Mutating a nanobody against a Spo0E-like sporulation regulatory protein

The target is a Spo0E-like sporulation regulatory protein from Peptoniphilus, or possibly one domain of it: MDKVLTEKYNRGRRLIKELNEVLDRYQKLQFYIDTDQETDKATKIVLETQARIMREYINILTKRLENTEY

The starting binder is a nanobody, numbered sequentially along its chain: QVQLQESGGGLVQAGGSLRLSCAASGRTFSIYAMGWFRKAPGKEREFVAAIILFTGSTYYADSVKGRFAFSRDNAKNTVYLQMNSLKPEDTAVYYCVAISKVPYDIEDPGWYNYWGQGTQVTVSS

Co-folded model of the target and the binder:
Amino acid sequence: MDKVLTEKYNRGRRLIKELNEVLDRYQKLQFYIDTDQETDKATKIVLETQARIMREYINILTKRLENTEY
Amino acid sequence: QVQLQESGGGLVQAGGSLRLSCAASGRTFSIYAMGWFRKAPGKEREFVAAIILFTGSTYYADSVKGRFAFSRDNAKNTVYLQMNSLKPEDTAVYYCVAISKVPYDIEDPGWYNYWGQGTQVTVSS
Repeated sequence: MDKVLTEKYNRGRRLIKELNEVLDRYQKLQFYIDTDQETDKATKIVLETQARIMREYINILTKRLENTEY
Repeated sequence: QVQLQESGGGLVQAGGSLRLSCAASGRTFSIYAMGWFRKAPGKEREFVAAIILFTGSTYYADSVKGRFAFSRDNAKNTVYLQMNSLKPEDTAVYYCVAISKVPYDIEDPGWYNYWGQGTQVTVSS
């Protein structure tokens, strides 16, 4: 049942879109980190840090979505 | 790819308890939410419960609220469903599910990319 899409649709729509965009980018980055064999050590540390920050951002956006008072 | 393996089903008397486990493997970083659906003979798949892995937030079908509870192992690739005060109506095959996108409706089975093979739960009166 798609009750979330009634009167709350417009309030949450922007957040769901942004959250899906960040989630997609995080998943691509993490896949690259896990499968790339050519990136040097220093650059890999930066990418892993970026992935951690993106996970934290996804956490916060999810909390905002769960809270209708944004 | 993500693989899901359920365990913990079985036969139990009404009023009893069971604990279901679901272990995820593969590209587990891609999972946004995990959950459980159930299917009884002659009925459509029914949402039971879900957990958002990024926040730990849990959602339950009205029919199981107060009786079923999610938890996670510190290993973070395994979730559990504690089922208390079981009723004959809870008899079903329980499927672990996972989704790699943010769903517009967490209770809609169409959003879930990954499904386990199912574990039978039978509640006798």

Nothing here rests on measurement; every structure and every effect on binding is a prediction.

Step 1. For the T55I variant, we would expect weaker binding than for the parent sequence, meaning the best design so far. In the binder's CDR2, T55 lies against target N59, T62 and K63 and hydrogen-bonds to target E66. Isoleucine keeps these neighbors but has no hydroxyl to offer the carboxylate, and the backbone hydrogen bond from binder F54 to target N59 also disappears. The lost polar contacts probably outweigh a new touch between binder I52 and target T62.

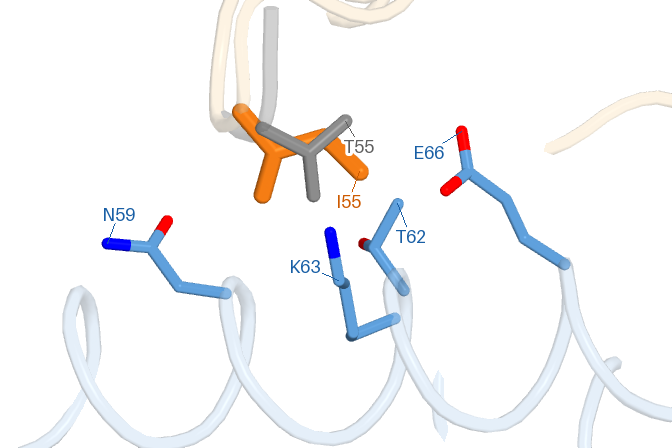
T55I beside target N59, T62, K63 and E66, with the old side chain in gray, the new one in orange and target residues in blue. Dashes in these pictures mark polar contacts in a single prediction; the text counts only contacts that most of the models share.

Step 2. Taken as a pair, S57Q/S100H appears to disfavor binding in the model. Binder S57, in CDR2, hydrogen-bonds to target E66, whereas glutamine only rests against it, and binder T55 loses touch with target N59. In CDR3, position 100 bonds to target Q27 through its backbone, which histidine preserves. The changes in CDR2 are the more visible explanation, though neither mutation is tested alone.

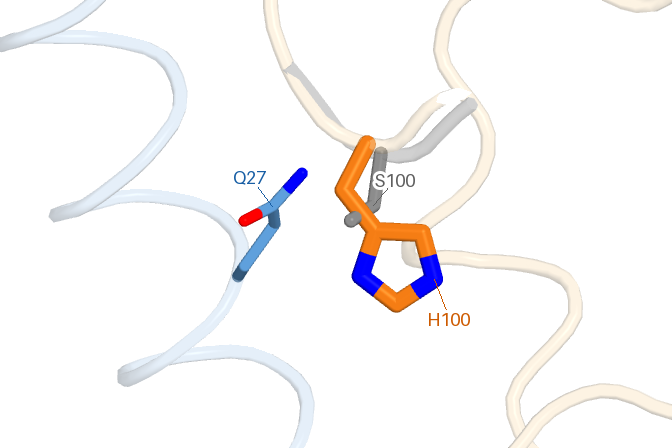
S100H beside target Q27.

Step 3. Owing to F29I/T55S, the predicted complex weakens greatly. The ring of binder F29, in CDR1, spans target Q27, Q30 and F31; the smaller isoleucine meets only target Y26 and Q30. Serine at 55 keeps the hydrogen bond to target E66 but gives up threonine's packing. Binder S30 also loses its packing against target Q27, and binder F54 its bond to target N59, so both loops seem less well seated.

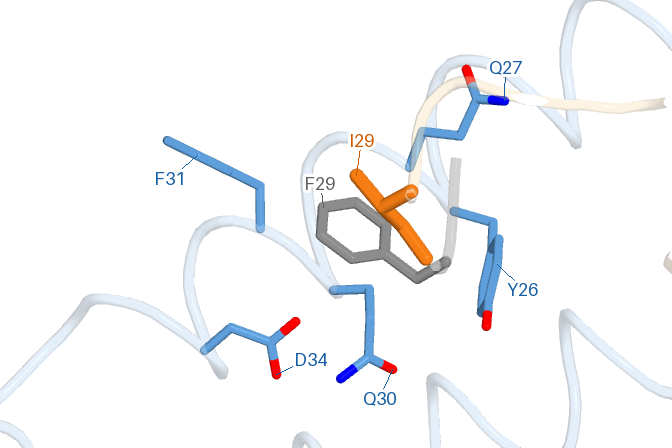
F29I with target Y26, Q27, Q30, F31 and D34.

Step 4. The Y32F/Y59G variant is assessed next, and its computed binding is on par with that of the parent sequence. Phenylalanine at 32, in CDR1, trades the hydrogen bond to target T62 for simple contact, staying against target L23 but leaving L19. Glycine at 59 removes a CDR2 hydrogen bond to target E66. Both bonds seem dispensable in this setting, the latter perhaps because binder T55 and S57 still serve that carboxylate. The parent sequence is retained.

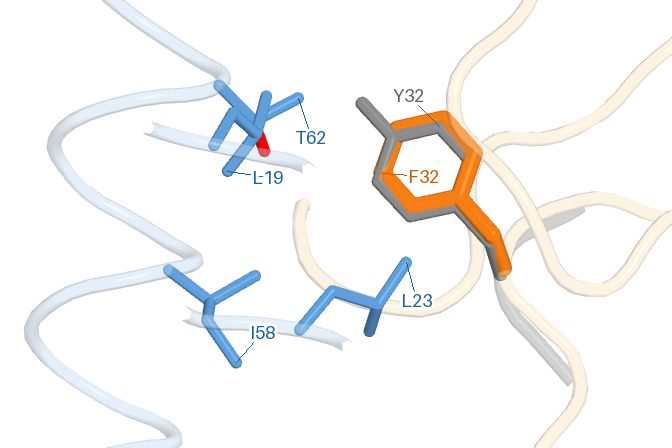
Y32F with target L19, L23, I58 and T62.

Step 5. For R27Y/I52E/V102N, we would expect far weaker binding. Tyrosine at binder position 27 meets target F31 much as arginine does. Binder I52 only grazes target T62 and E66, and glutamate here puts a negative charge close to that of E66. In CDR3, asparagine at 102 keeps the backbone bond to target N20 but loses valine's packing against it, and sets a polar amide beside target L19. Charge repulsion and a poorer hydrophobic match are both plausible causes.

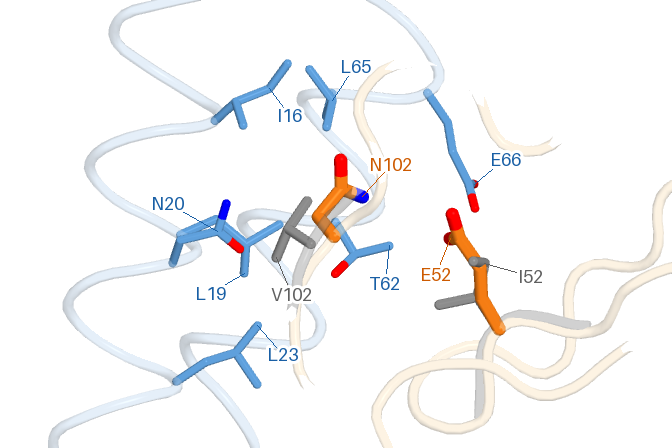
V102N and I52E with target I16, L19, N20, L23, T62, L65 and E66.

Step 6. Taken on its own, S30L is predicted to favor binding. Serine and leucine at this CDR1 position both lie against target Q27 and hydrogen-bond to it through the backbone. Leucine may cover more of the glutamine's surface, but the unchanged contacts do not establish a reason. S30L enters the parent sequence.

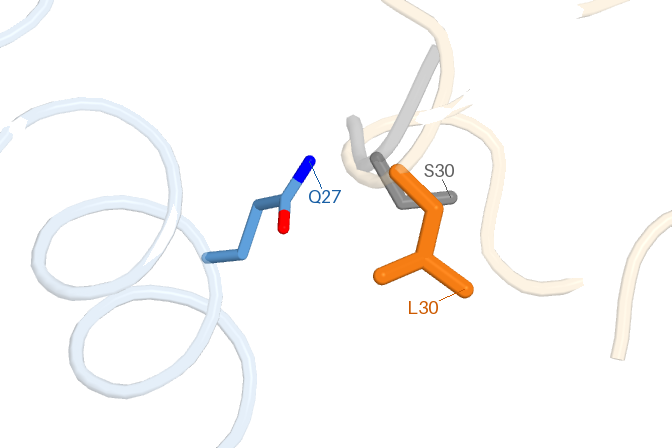
S30L beside target Q27.

Step 7. With F54L/V102L, the modelled complex weakens sharply. Binder F54 lies across target L23, R55 and I58, with its backbone bonded to target N59; leucine retains only I58. At 102, leucine keeps target I16 and L19 and the backbone bond to N20, while packing against N20 passes to binder K101. The larger disruption is at 54, suggesting that this patch needs a broad ring, although V102L may share the cost.

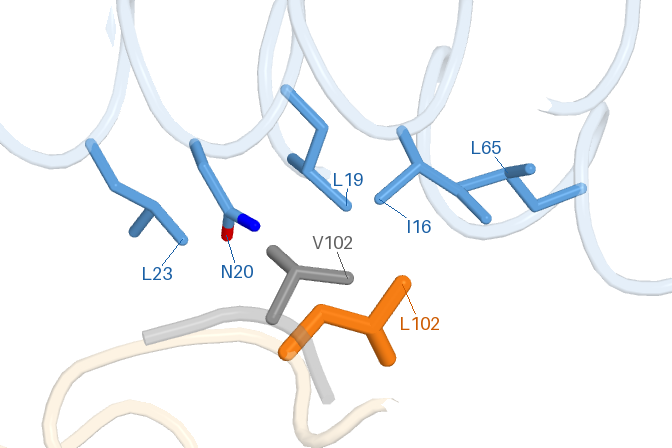
V102L with target I16, L19, N20, L23 and L65.

Step 8. In the case of L30I/Y32F/Y104E, predicted binding falls far below that of the parent sequence. Isoleucine at 30 preserves the contacts with target Q27, while phenylalanine at 32 again forfeits the hydrogen bond to target T62. In CDR3, binder Y104 rests on target R13 and I16; glutamate forms a salt bridge with R13 but leaves I16, as does binder V102. Uncovering this hydrophobic residue may matter, but the mutations cannot be separated here.

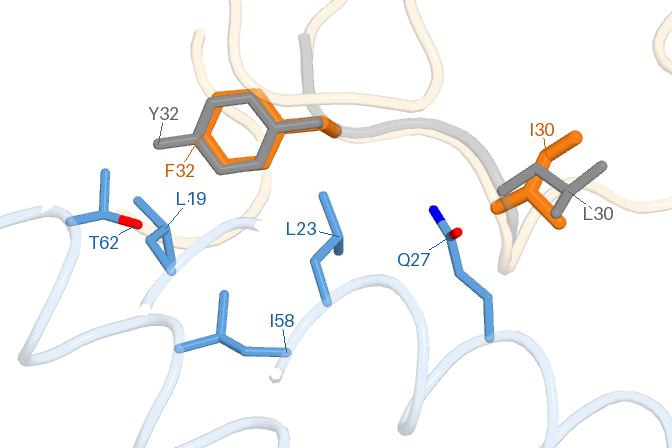
Y32F and L30I with target L19, L23, Q27, I58 and T62.

Step 9. For L30T/T55Y/S100F, we would expect much weaker binding. Positions 30 and 100 keep their backbone bonds to target Q27, but threonine lacks leucine's packing there. Tyrosine at 55 meets target N59 and K63 while losing T62 and the hydrogen bond to E66. A backbone bond appears between binder L53 and target R55, and the one between binder F54 and target N59 vanishes. This pattern suggests that the bulky ring shifts CDR2.

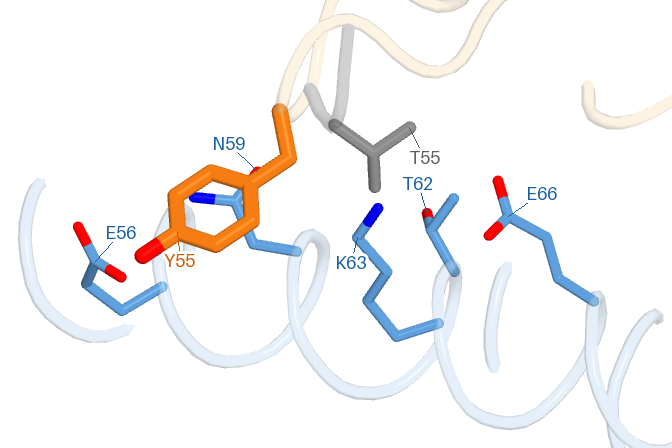
T55Y with target E56, N59, T62, K63 and E66.

Step 10. Taken together, F54I/T55S/Y104S appears to disfavor modelled binding. Isoleucine at 54 touches target R55, N59 and T62 but loses L23, I58 and the backbone bond. Serine at 55 still bonds to target E66, with packing reduced to K63. Serine at 104 makes no lasting contact, and binder V102 leaves target I16. All three side chains shrink, so the loss of buried surface is a likely shared cause.

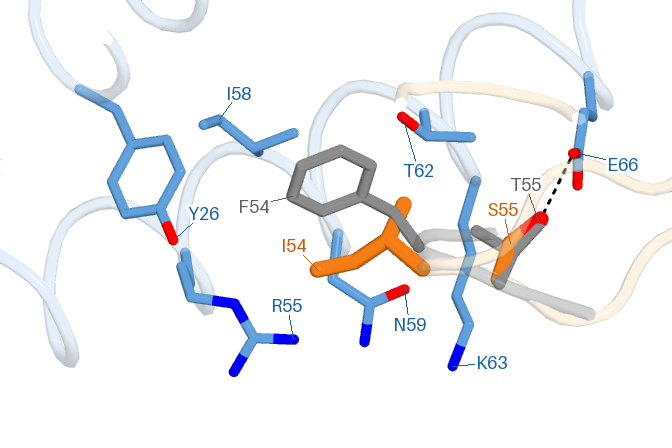
F54I and T55S with target Y26, R55, I58, N59, T62, K63 and E66.

Step 11. With Y104W, the predicted complex holds about as well as before. Tryptophan, like tyrosine, lies against target R13 and I16. Either ring can accompany an arginine and an aliphatic side chain, and the larger one finds no new partner. The parent sequence keeps tyrosine.

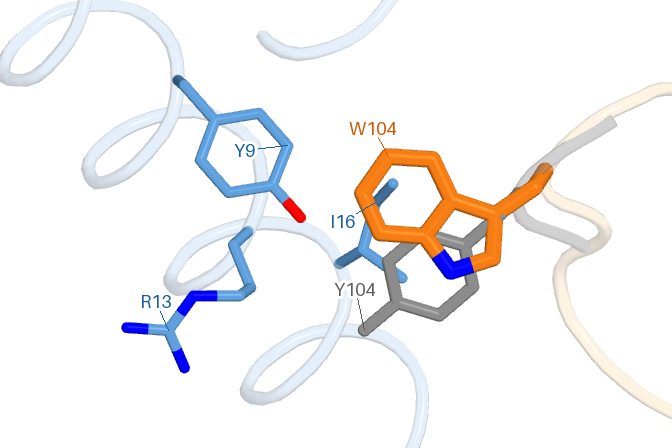
Y104W with target Y9, R13 and I16.

Step 12. Turning to Y32R, computed binding is far weaker than that of the parent sequence. Binder Y32 sets its ring against target L23 and hydrogen-bonds to target T62. The arginine variant cannot be placed reliably, so its contacts are unknown. A flexible, charged side chain is plausibly a poor substitute for a ring on this leucine-bearing surface.

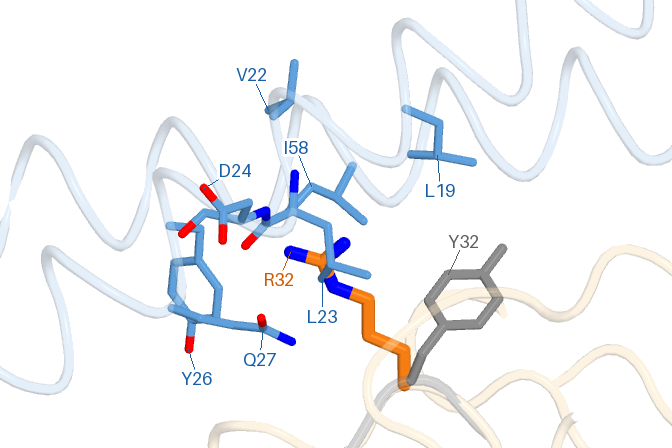
Y32R laid onto the parent's pose, with target L19, V22, L23, D24, Y26, Q27 and I58.

Step 13. For F54Y/I106R, we would expect stronger binding. Tyrosine at 54 keeps target L23, R55 and I58 and the backbone bond to N59, and now lies against N59 as well. Binder Y32 regains target L19. Neither isoleucine nor arginine at 106, in CDR3, holds a lasting contact in these models. The visible gains center on the rings, but a longer-range effect of the added charge is possible. Both mutations enter the parent sequence.

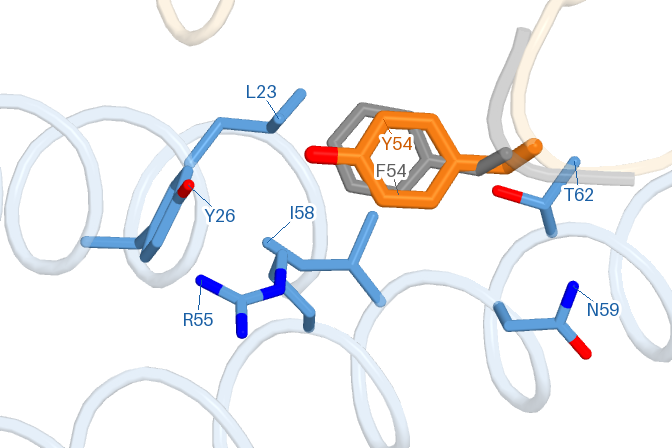
F54Y with target L23, Y26, R55, I58, N59 and T62.

Step 14. As a pair, F29Y/D105N appears neutral for predicted binding. Tyrosine at 29 covers target Y26, Q27, Q30 and F31, just as phenylalanine does in the parent sequence. Binder position 105 stays out of regular contact with either residue. Binder Y32 adds packing against target T62 without evident benefit, and neither mutation is kept.

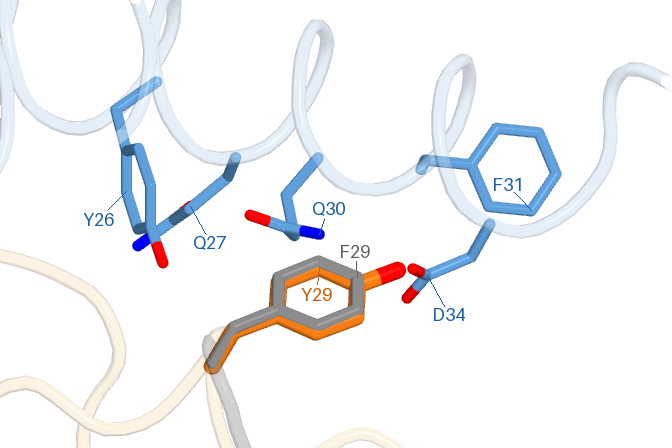
F29Y with target Y26, Q27, Q30, F31 and D34.

Step 15. With F29Y/W111F, the modelled complex is about as stable as before. The ring at 29 again keeps its partners, and binder position 111, in CDR3, does not engage the target before or after. Together with step 14, this suggests that a hydroxyl at 29 is tolerated but adds little. The parent sequence is unchanged.

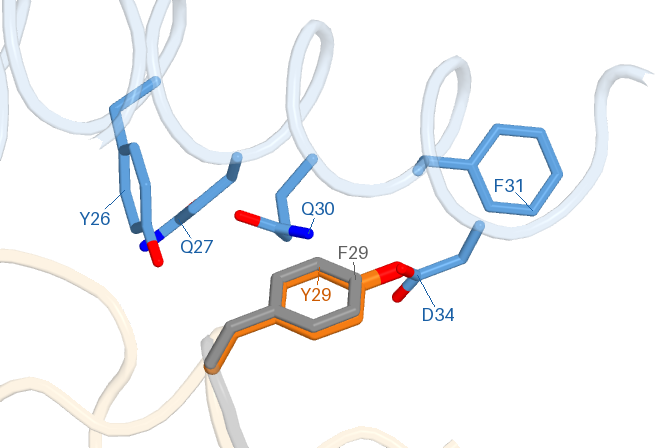
F29Y beside target Y26, Q27, Q30, F31 and D34.

Step 16. For the combination F29Y/L30I/Y104E, computed binding exceeds that of the parent sequence. Tyrosine at 29 now touches only target Q27 and Q30, isoleucine at 30 preserves the contacts with Q27, and binder Y32 adds packing against target T62. Glutamate at 104 forms a salt bridge with target R13 while staying against I16. In this design, binder R106 also pairs with target E69.

Step 8 shares L30I/Y104E yet is predicted to fare much worse. There, target I16 is uncovered, position 32 is phenylalanine, and F29Y, F54Y and I106R are absent. The salt bridge may therefore help only when the surrounding contacts hold. All three mutations enter the parent sequence.

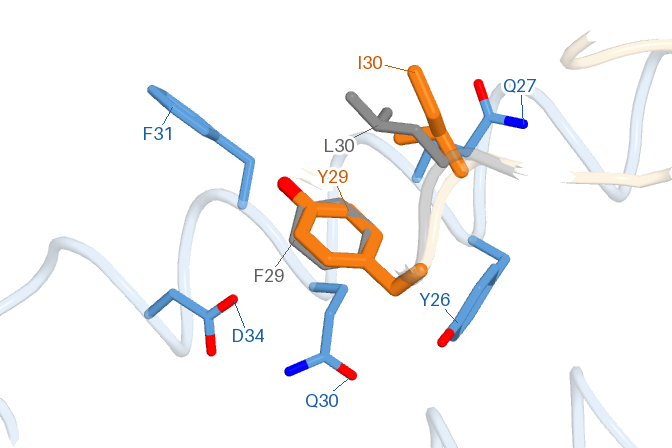
F29Y and L30I with target Y26, Q27, Q30, F31 and D34.

Step 17. For Y29M/S100V/R106S, we would expect far weaker binding. No dependable model of the complex emerges, so only the parent's contacts can guide interpretation. Methionine removes the ring beside target Q27 and Q30, valine adds branching next to the backbone bond with Q27, and serine cannot form the salt bridge to target E69. Any of these could contribute.

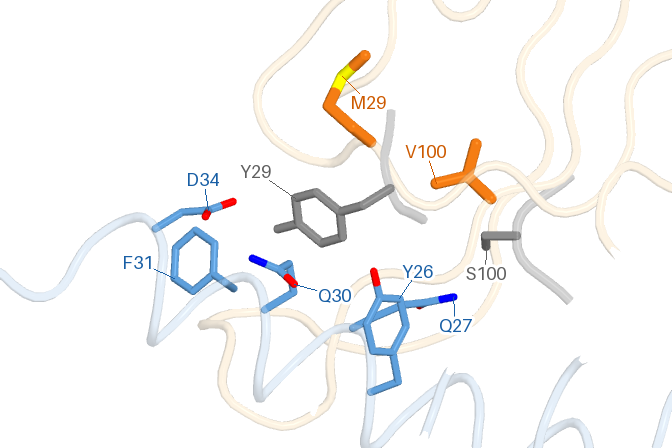
Y29M and S100V laid onto the parent's pose, with target Y26, Q27, Q30, F31 and D34.

Step 18. Taken together, Y32S/T55S is predicted to disfavor binding strongly. Binder Y32 covers target L19, L23 and T62 and hydrogen-bonds to T62, whereas serine only brushes target L23 and Q27. Serine at 55 loses target E66. Binder Y29, Y54 and V102 also give up contacts, and new ones with target T62 and Y70 evidently do not compensate. Changes across all three loops suggest that the binder settles differently.

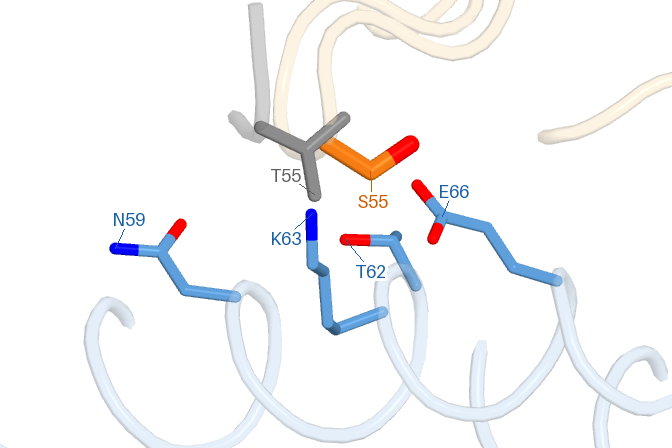
T55S with target N59, T62, K63 and E66.

Step 19. Owing to Y29F/Y32F/Y54F, the predicted complex weakens greatly, although only hydroxyls are removed. Phenylalanine at 29 regains target F31. Position 32 loses its hydrogen bond to target T62, position 54 its packing against target N59, and binder T55 its packing against target E66. Because the exchange at 29 looks neutral in steps 14 and 15, suspicion falls on 32 and 54. Y32F is tolerated in step 4, however, so any cost it carries seems to depend on context.

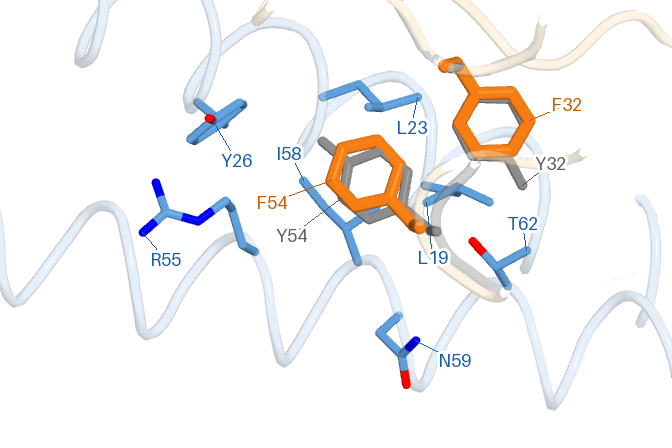
Y54F and Y32F with target L19, L23, Y26, R55, I58, N59 and T62.

The best design overall comes from step 16 and carries F29Y/S30I/F54Y/Y104E/I106R relative to the start. Its interface is modelled with confidence, and it is predicted to bind far better than the starting nanobody: QVQLQESGGGLVQAGGSLRLSCAASGRTYIIYAMGWFRKAPGKEREFVAAIILYTGSTYYADSVKGRFAFSRDNAKNTVYLQMNSLKPEDTAVYYCVAISKVPEDREDPGWYNYWGQGTQVTVSS

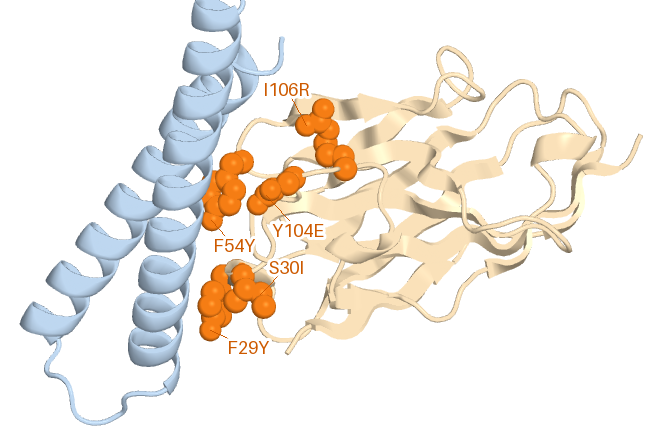
The whole final complex, with the target in pale blue, the binder in pale orange and side chains that differ from the start as orange spheres.

Against this largely helical site, the predictions favor aromatic rings at the center of the interface. Tyrosine is preferred at binder position 32, over target L19, L23 and T62, and at 54, over target L23, R55, I58 and N59. Either phenylalanine or tyrosine serves at 29, beside target Q27 and Q30, with leucine or isoleucine at 30. The backbones of binder residues 30 and 100 hold target Q27, and a compact valine at 102 covers target I16 and L19 while its backbone bonds to N20.

Around this center, the predictions favor matched polar groups: threonine at 55 and serine at 57 for target E66, and arginine at 106 for target E69. Position 104 accepts an aromatic ring, or a glutamate paired with target R13 in a design that keeps I16 covered. They disfavor replacing the rings at 29, 32 or 54 with non-aromatic residues, exchanging the threonine at 55, and placing an acid at 52 near target E66. Most of these preferences come from combined mutations and are less certain than the single changes S30L, T55I, Y32R and Y104W.